Client: The target is a cyclophilin-like fold protein from Staphylococcaceae.

Target sequence: MSKVTFTIDSITFSANIFDNVTSQYLLEKLPLSITMHDLNNNEKYHDFNDAFPTNMQEIKHIHKGDIMLYQDSYLVIFYKSFTTTFSYTPVGTITHPDSLDVLNSISDVDITIKSLS

Starting nanobody, numbered sequentially along the chain: QVQLQESGGGLVQAGGSLRLSCAASGRDLSKFAMGWFRQAPGKEREFVTAISLSVGDTNYADSVKGRFTISRDNAKNTAYLQMNSLKPEDTAVYYCAGFYGPLSTIESDYDYWGQGTQVTVSS

Predicted structure:
């Protein structure tokens, strides 16, 4: 697994990125500064408008801190846990998911993503 | 710019059926999510159902599961809502809504709105 950081203003979140082709495509784009939008009061998303390699899987149970690709271009960070019927490609997980409670009630956020190593 | 136009509303007896249509006009609607919200007199507007035009994923409010079916015709950029086993409590103005993004059940995530079509279910 590779390690990255997500930084919002002065707050930094560490994440572990899985070793798969989808995640490697993300890592090749780093460092990134992107705007993420709120969706469903449980996730933030960004549309890269650029197709990633995908391996969509039936997840069923989203956990707080999960990082996924939806369809072929939406990077998603989940800040709540819930059940879903949608398919996603797993990308990684936030190391300390309780820190994500700051994302509640925030609409758009600007996020910087960097590799740690 | 996207414009949405609902059609198919009307008066129906309880137990009956109606089919609503929502046609979207605009370019590059392949990543568009479309759905319906409804507002009964004196109540807040509430989510009914939505579909992704890209992948066909759907969500349904619990109150309509098993009675309502959303579908799409991407050649016409149109979503359809088949409403069966209608009840008086389904009486409302039904608004088509849409946005470019993943599917959502939250009203404020939707950027484009139709003018609404009245559905009235008599007992």
């Amino acid at each position: 697994m590779s390690k990255v950081t997500f930084t919002i203003d002065s707050i930094t979140f560490s994440a572990n990125i899985f070793d798969n082709v989808t995640s490697q495509y993300l890592l090749e784009k780093l460092p990134l500064s992107i705007t993420m939008h709120d969706l469903n009061n449980n996730e933030k998303y960004h549309d890269f408008n650029d197709a990633f390699p995908t391996n969509m899987q039936e997840i069923k149970h989203i956990h707080k801190g999960d990082i996924m690709l939806y369809q072929d271009s939406y990077l998603v960070i989940f800040y709540k846990s819930f059940t879903t019927t949608f398919s996603y490609t797993p990308v990684g997980t936030i190391t300390h998911p309780d820190s994500l409670d700051v994302l509640n009630s925030i609409s758009d956020v600007d996020i910087t993503i960097k590799s740690l190593s | 710019q996207v414009q949405l136009q609902e059609s198919g509303g009307g008066l129906v007896q309880a137990g009956g059926s109606l089919r609503l249509s929502c046609a979207a006009s605009g370019r590059d609607l392949s990543k568009f999510a479309m759905g319906w919200f409804r507002q009964a007199p004196g109540k807040e507007r509430e989510f009914v159902t939505a579909i992704s035009l890209s992948v066909g994923d759907t969500n349904y409010a619990d109150s309509v599961k098993g009675r309502f079916t959303i579908s799409r015709d991407n050649a016409k950029n149109t979503a359809y809502l088949q409403m069966n086993s209608l009840k008086p409590e389904d009486t409302a103005v039904y608004y088509c809504a849409g946005f470019y993004g993943p599917l959502s059940t939250i009203e404020s995530d939707y950027d484009y709105w139709g003018q609404g079509t009245q559905v009235t279910v008599s007992s």

Consultant: All structures and binding outcomes here are computed predictions, not measurements.

Client: What does T105V do in the nanobody's CDR3?

Consultant: It is predicted to be neutral. Thr105 hydrogen-bonds to the target's Asn40 through its backbone, and valine keeps that bond, so the threonine hydroxyl seems dispensable. The starting sequence remains the working design.

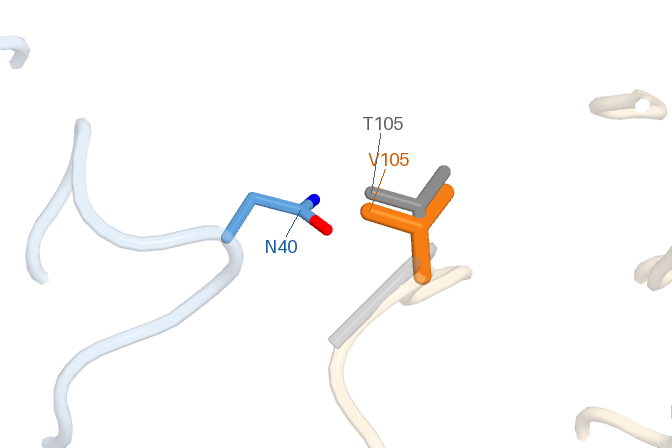
T105V beside target Asn40, with the old side chain in gray, the new one in orange and the target in blue. These views use one predicted model apiece and draw its polar contacts as dashes; the text follows the consensus of the predictions, so the two can differ.

Client: And I106L, next door?

Consultant: Also neutral in the prediction. The binder's Ile106 rests against target Asn40. Leucine reaches Asn41 as well, and the binder's Thr105 adds a hydrogen bond to Asn40, but these bring no clear advantage. Isoleucine stays.

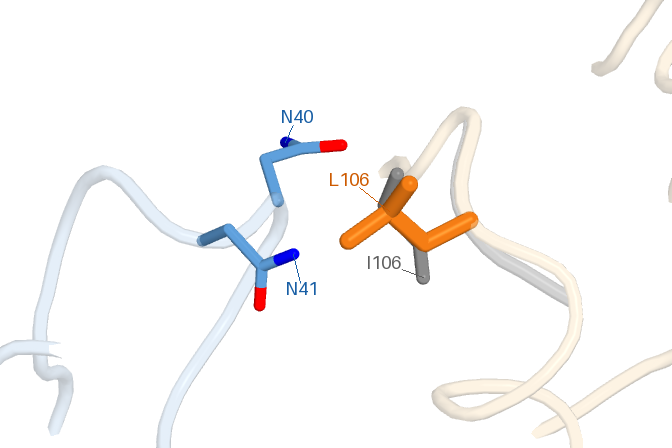
I106L with target Asn40 and Asn41.

Client: What about L103I, also in CDR3?

Consultant: That is predicted to be beneficial, and the variant becomes the working design. Both residues lie against the target's Phe86 and make a backbone hydrogen bond to its Asn40, so the contacts don't explain the gain. Isoleucine branches closer to the backbone, which might steady the loop.

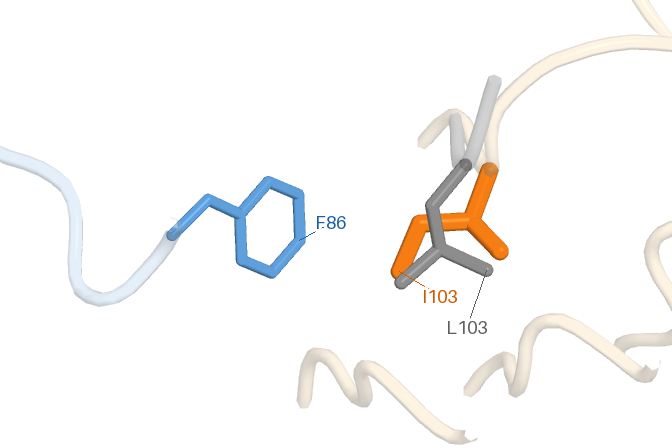
L103I with target Phe86.

Client: How does K31S in CDR1 fare?

Consultant: It is predicted to be strongly deleterious. Lys31 forms a salt bridge with target Asp47 and a hydrogen bond with Ser73. Serine lacks both the reach and the charge, which probably matters, although the variant yields no reliable binding pose from which to read its contacts. Lys31 is kept.

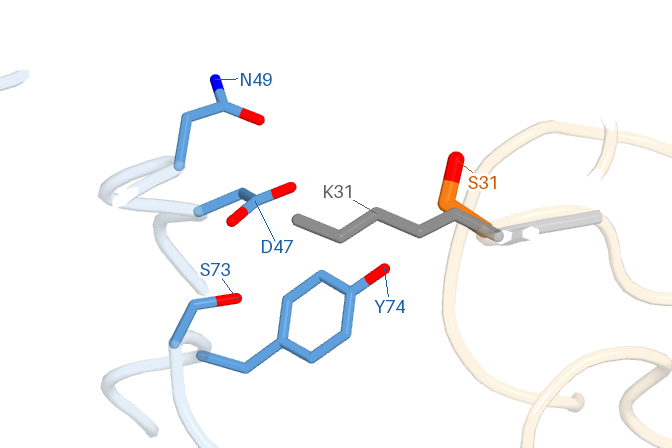
K31S laid onto the earlier design's pose, with target Asp47, Asn49, Ser73 and Tyr74.

Client: What happens with I103K?

Consultant: The predicted effect is strongly deleterious. Lysine still touches the target's Phe86, and adds packing on Tyr70, a salt bridge to Glu43 and a hydrogen bond to Tyr88. The binder's Thr58 also gains a backbone hydrogen bond to target Thr85. However, position 103 loses its backbone bond to Asn40, and confining a charge among aromatic rings may cost more than the new bonds return. Ile103 stays.

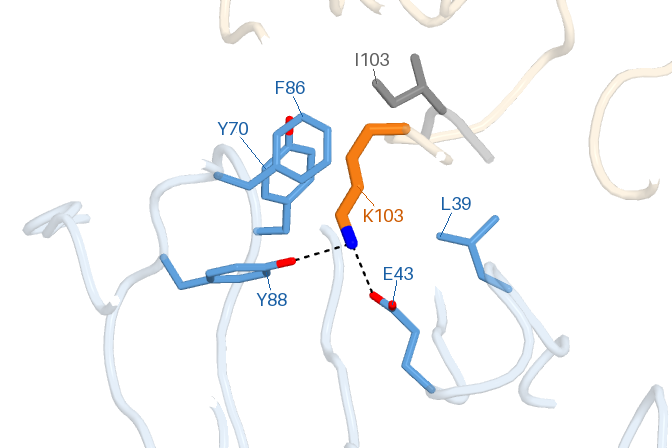
I103K with target Leu39, Glu43, Tyr70, Phe86 and Tyr88.

Client: And T105N?

Consultant: This substitution is predicted to be neutral and is not adopted. Like threonine and valine, asparagine preserves the backbone hydrogen bond to target Asn40. In this pose, the side chain appears to matter little.

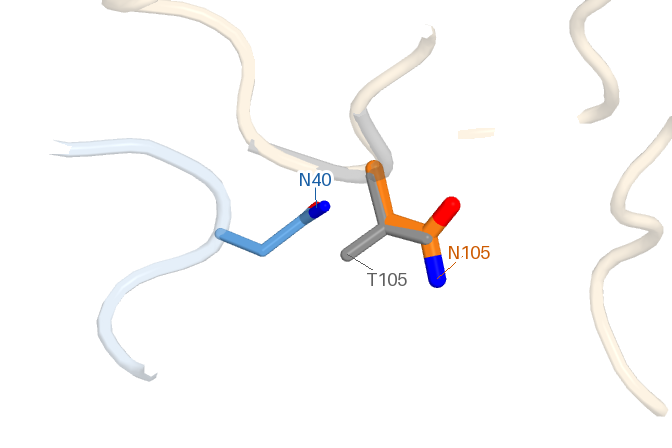
T105N with target Asn40.

Client: What does I106A do?

Consultant: It is predicted to be deleterious. In the working design, the binder's Ile106 lies against target Asn40 and Asn41, which alanine only grazes. The binder's Ile103 also loses its backbone bond to Asn40. A larger aliphatic group probably helps seat CDR3 on this target loop, so isoleucine is retained.

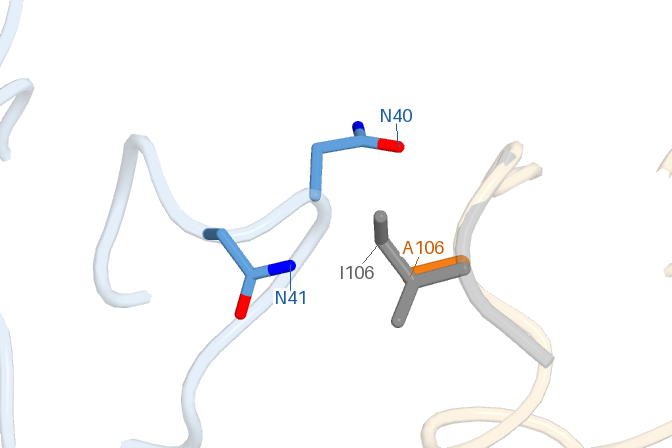
I106A with target Asn40 and Asn41.

Client: How about G101F in CDR3?

Consultant: Strongly deleterious, according to the prediction. Gly101 makes only slight contact with the target's Tyr45 and Tyr74. Phenylalanine packs against both and against Leu39, but the backbone bond from binder Ile103 to target Asn40 disappears. The ring may be pushing the loop out of place. Glycine stays.

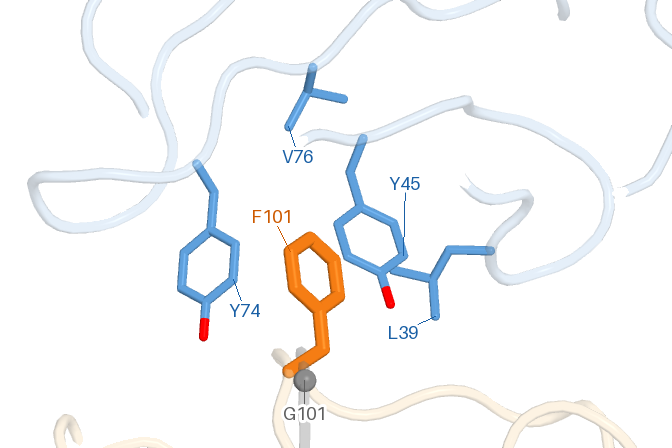
G101F with target Leu39, Tyr45, Tyr74 and Val76.

Client: What is the result for D57Q in CDR2?

Consultant: It is predicted to be strongly deleterious, so Asp57 remains. Aspartate hydrogen-bonds to target Tyr70 and leans on Phe86. Glutamine does both and also packs on Tyr70, while the binder's Asp109 ends up near the target's Asp38. The longer side chain may shift the pose and bring those negative charges together, though losing the charge at 57 could matter too.

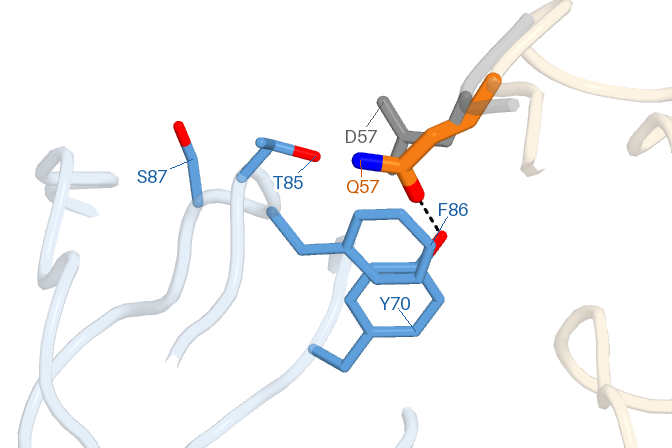
D57Q with target Tyr70, Thr85, Phe86 and Ser87.

Client: And I106H?

Consultant: The prediction is deleterious. Where isoleucine packs against target Asn40 and Asn41, histidine packs on Asn41 and hydrogen-bonds to it and to Asp38. Meanwhile, the binder's Phe99 and Ser104 lose contact with target Leu39, and Ser104 loses its hydrogen bond to Asn40. The new polar bonds seem to come at the expense of the rest of CDR3, and Ile106 is kept.

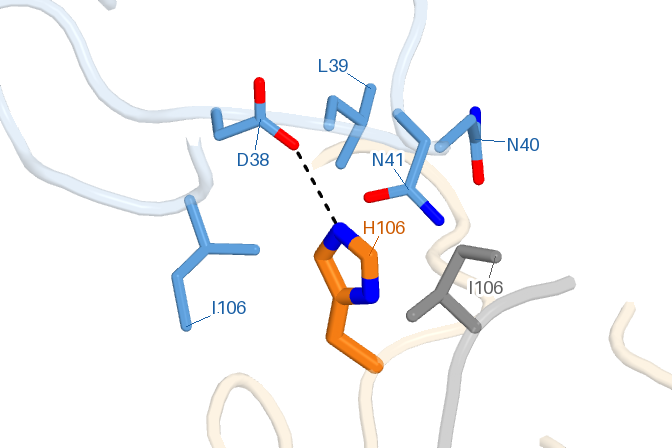
I106H with the target's Asp38, Leu39, Asn40, Asn41 and Ile106.

Client: What about P102L, in the same loop?

Consultant: That is predicted to be strongly deleterious. Pro102 nestles among the target's Leu39, Tyr45, Tyr70 and Tyr74. Leucine touches the same residues, and binder Lys31 gains packing on Tyr74, so the contacts alone don't account for the drop. Proline's compact ring likely fits this aromatic patch and fixes the loop's shape in a way leucine cannot. It stays.

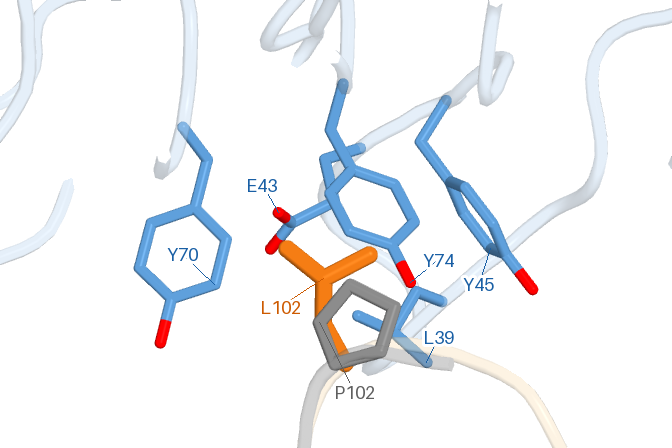
P102L with target Leu39, Glu43, Tyr45, Tyr70 and Tyr74.

Client: How does S104T come out?

Consultant: It is predicted to be deleterious and is set aside. Serine and threonine both touch target Leu39 and hydrogen-bond to Asn40, leaving no obvious cause. The extra methyl group may crowd a snug spot or strain CDR3.

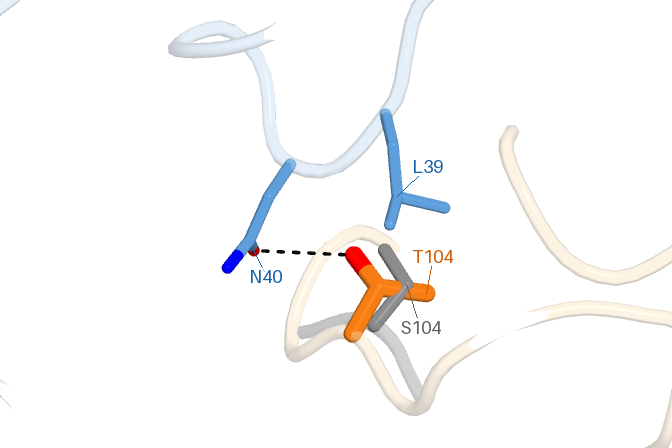
S104T with target Leu39 and Asn40.

Client: And G101V?

Consultant: Valine is predicted to be strongly deleterious. It packs on target Tyr45, which glycine only brushes, and binder Lys31 picks up contact with Tyr74. Since phenylalanine also fares badly, position 101 probably has little room or needs a backbone conformation that suits glycine. The working design keeps Gly101.

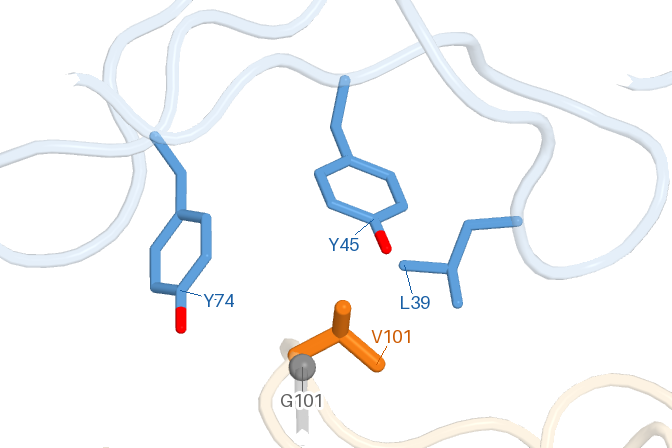
G101V with target Leu39, Tyr45 and Tyr74.

Client: What does D109N do in CDR3?

Consultant: It is predicted to be beneficial, and joins L103I in the working design. Asp109 packs on target Leu39 and hydrogen-bonds to the backbone of Asn40, whereas Asn109 bonds to the backbone of Asp38. Removing a negative charge near that acidic residue plausibly helps, and the amide can donate a hydrogen bond.

The wider interface shifts too. The binder's Lys31 moves its salt bridge from Asp47 to Asp72, its Thr105 packs on Asn40, and its Ile106 meets Leu39. Binder Phe99 leaves Leu39, and Ile103 gives up its backbone bond to Asn40, so that bond is apparently not essential in every pose.

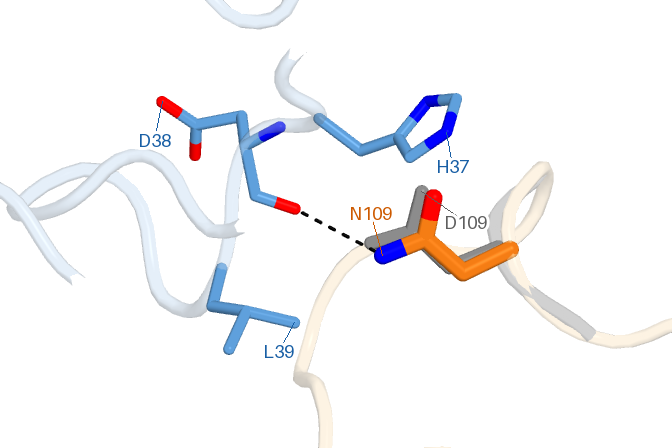
D109N, with the old binder laid onto the new pose, beside target His37, Asp38 and Leu39.

Client: What about N109A?

Consultant: Alanine is predicted to be deleterious. It loses asparagine's hydrogen bond to the backbone of target Asp38 and makes no stable contact in its place. Both residues are uncharged, which suggests that the amide contributes something of its own. Asn109 stays.

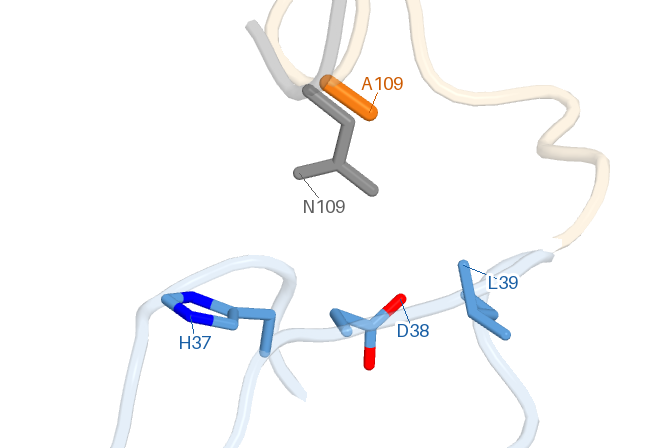
N109A with target His37, Asp38 and Leu39.

Client: And T105V on the current working design?

Consultant: Here it is predicted to be beneficial, and it is carried forward. Like threonine, valine packs on target Asn40 and bonds to it through the backbone, but it adds a backbone-to-backbone hydrogen bond with Leu39. The binder's Ser104 also gains packing on Leu39 and a hydrogen bond to its backbone. The same substitution is neutral in the starting sequence, so its value seems to depend on context, perhaps because position 105 now presses against the target.

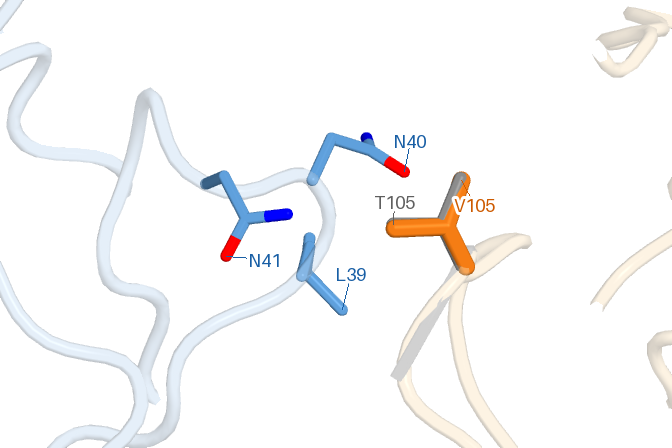
T105V with target Leu39, Asn40 and Asn41.

Client: Which design is best overall?

Consultant: The one combining L103I, T105V and D109N. It is predicted to bind far better than the starting nanobody, and its interface is modelled with confidence.

Final sequence: QVQLQESGGGLVQAGGSLRLSCAASGRDLSKFAMGWFRQAPGKEREFVTAISLSVGDTNYADSVKGRFTISRDNAKNTAYLQMNSLKPEDTAVYYCAGFYGPISVIESNYDYWGQGTQVTVSS

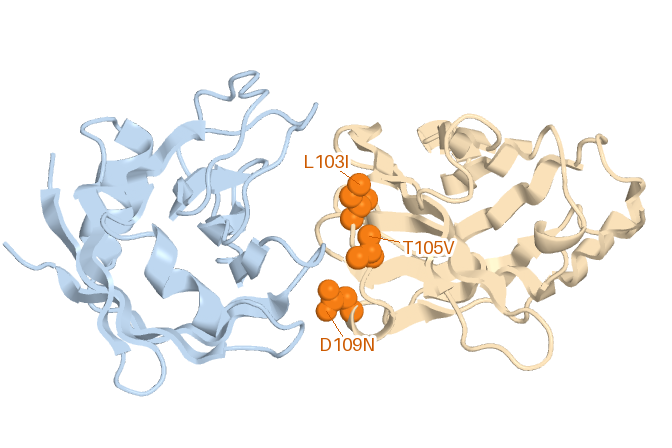
The final complex, with the target in pale blue, the binder in pale orange and the side chains that differ from the start as orange spheres.

Client: What does this target want from a binder?

Consultant: The predictions favor a CDR3 that fits closely along the target's Asp38 to Asn40 and against its nearby aromatic residues. In the binder, that means glycine at 101, proline at 102 among Leu39 and the tyrosines, and isoleucine at 103 on Phe86. It also means a small serine at 104, valine at 105 with its backbone bonded to the target, a sizeable aliphatic side chain at 106, and an uncharged amide at 109 reaching the backbone of Asp38.

Outside CDR3, they favor a long, positive Lys31 paired with a target aspartate, and a short, acidic Asp57 at Tyr70. The binder's Ser54 and Val55 also contact target Gln71, but no variant tests them.

They disfavor added bulk at 101, 102 or 104, lysine at 103, glutamine at 57, histidine at 106, and trimming the side chains at 31, 106 or 109. Several variants gain contacts yet are predicted to bind worse, so preserving the fit of the loops appears to matter more than adding interactions.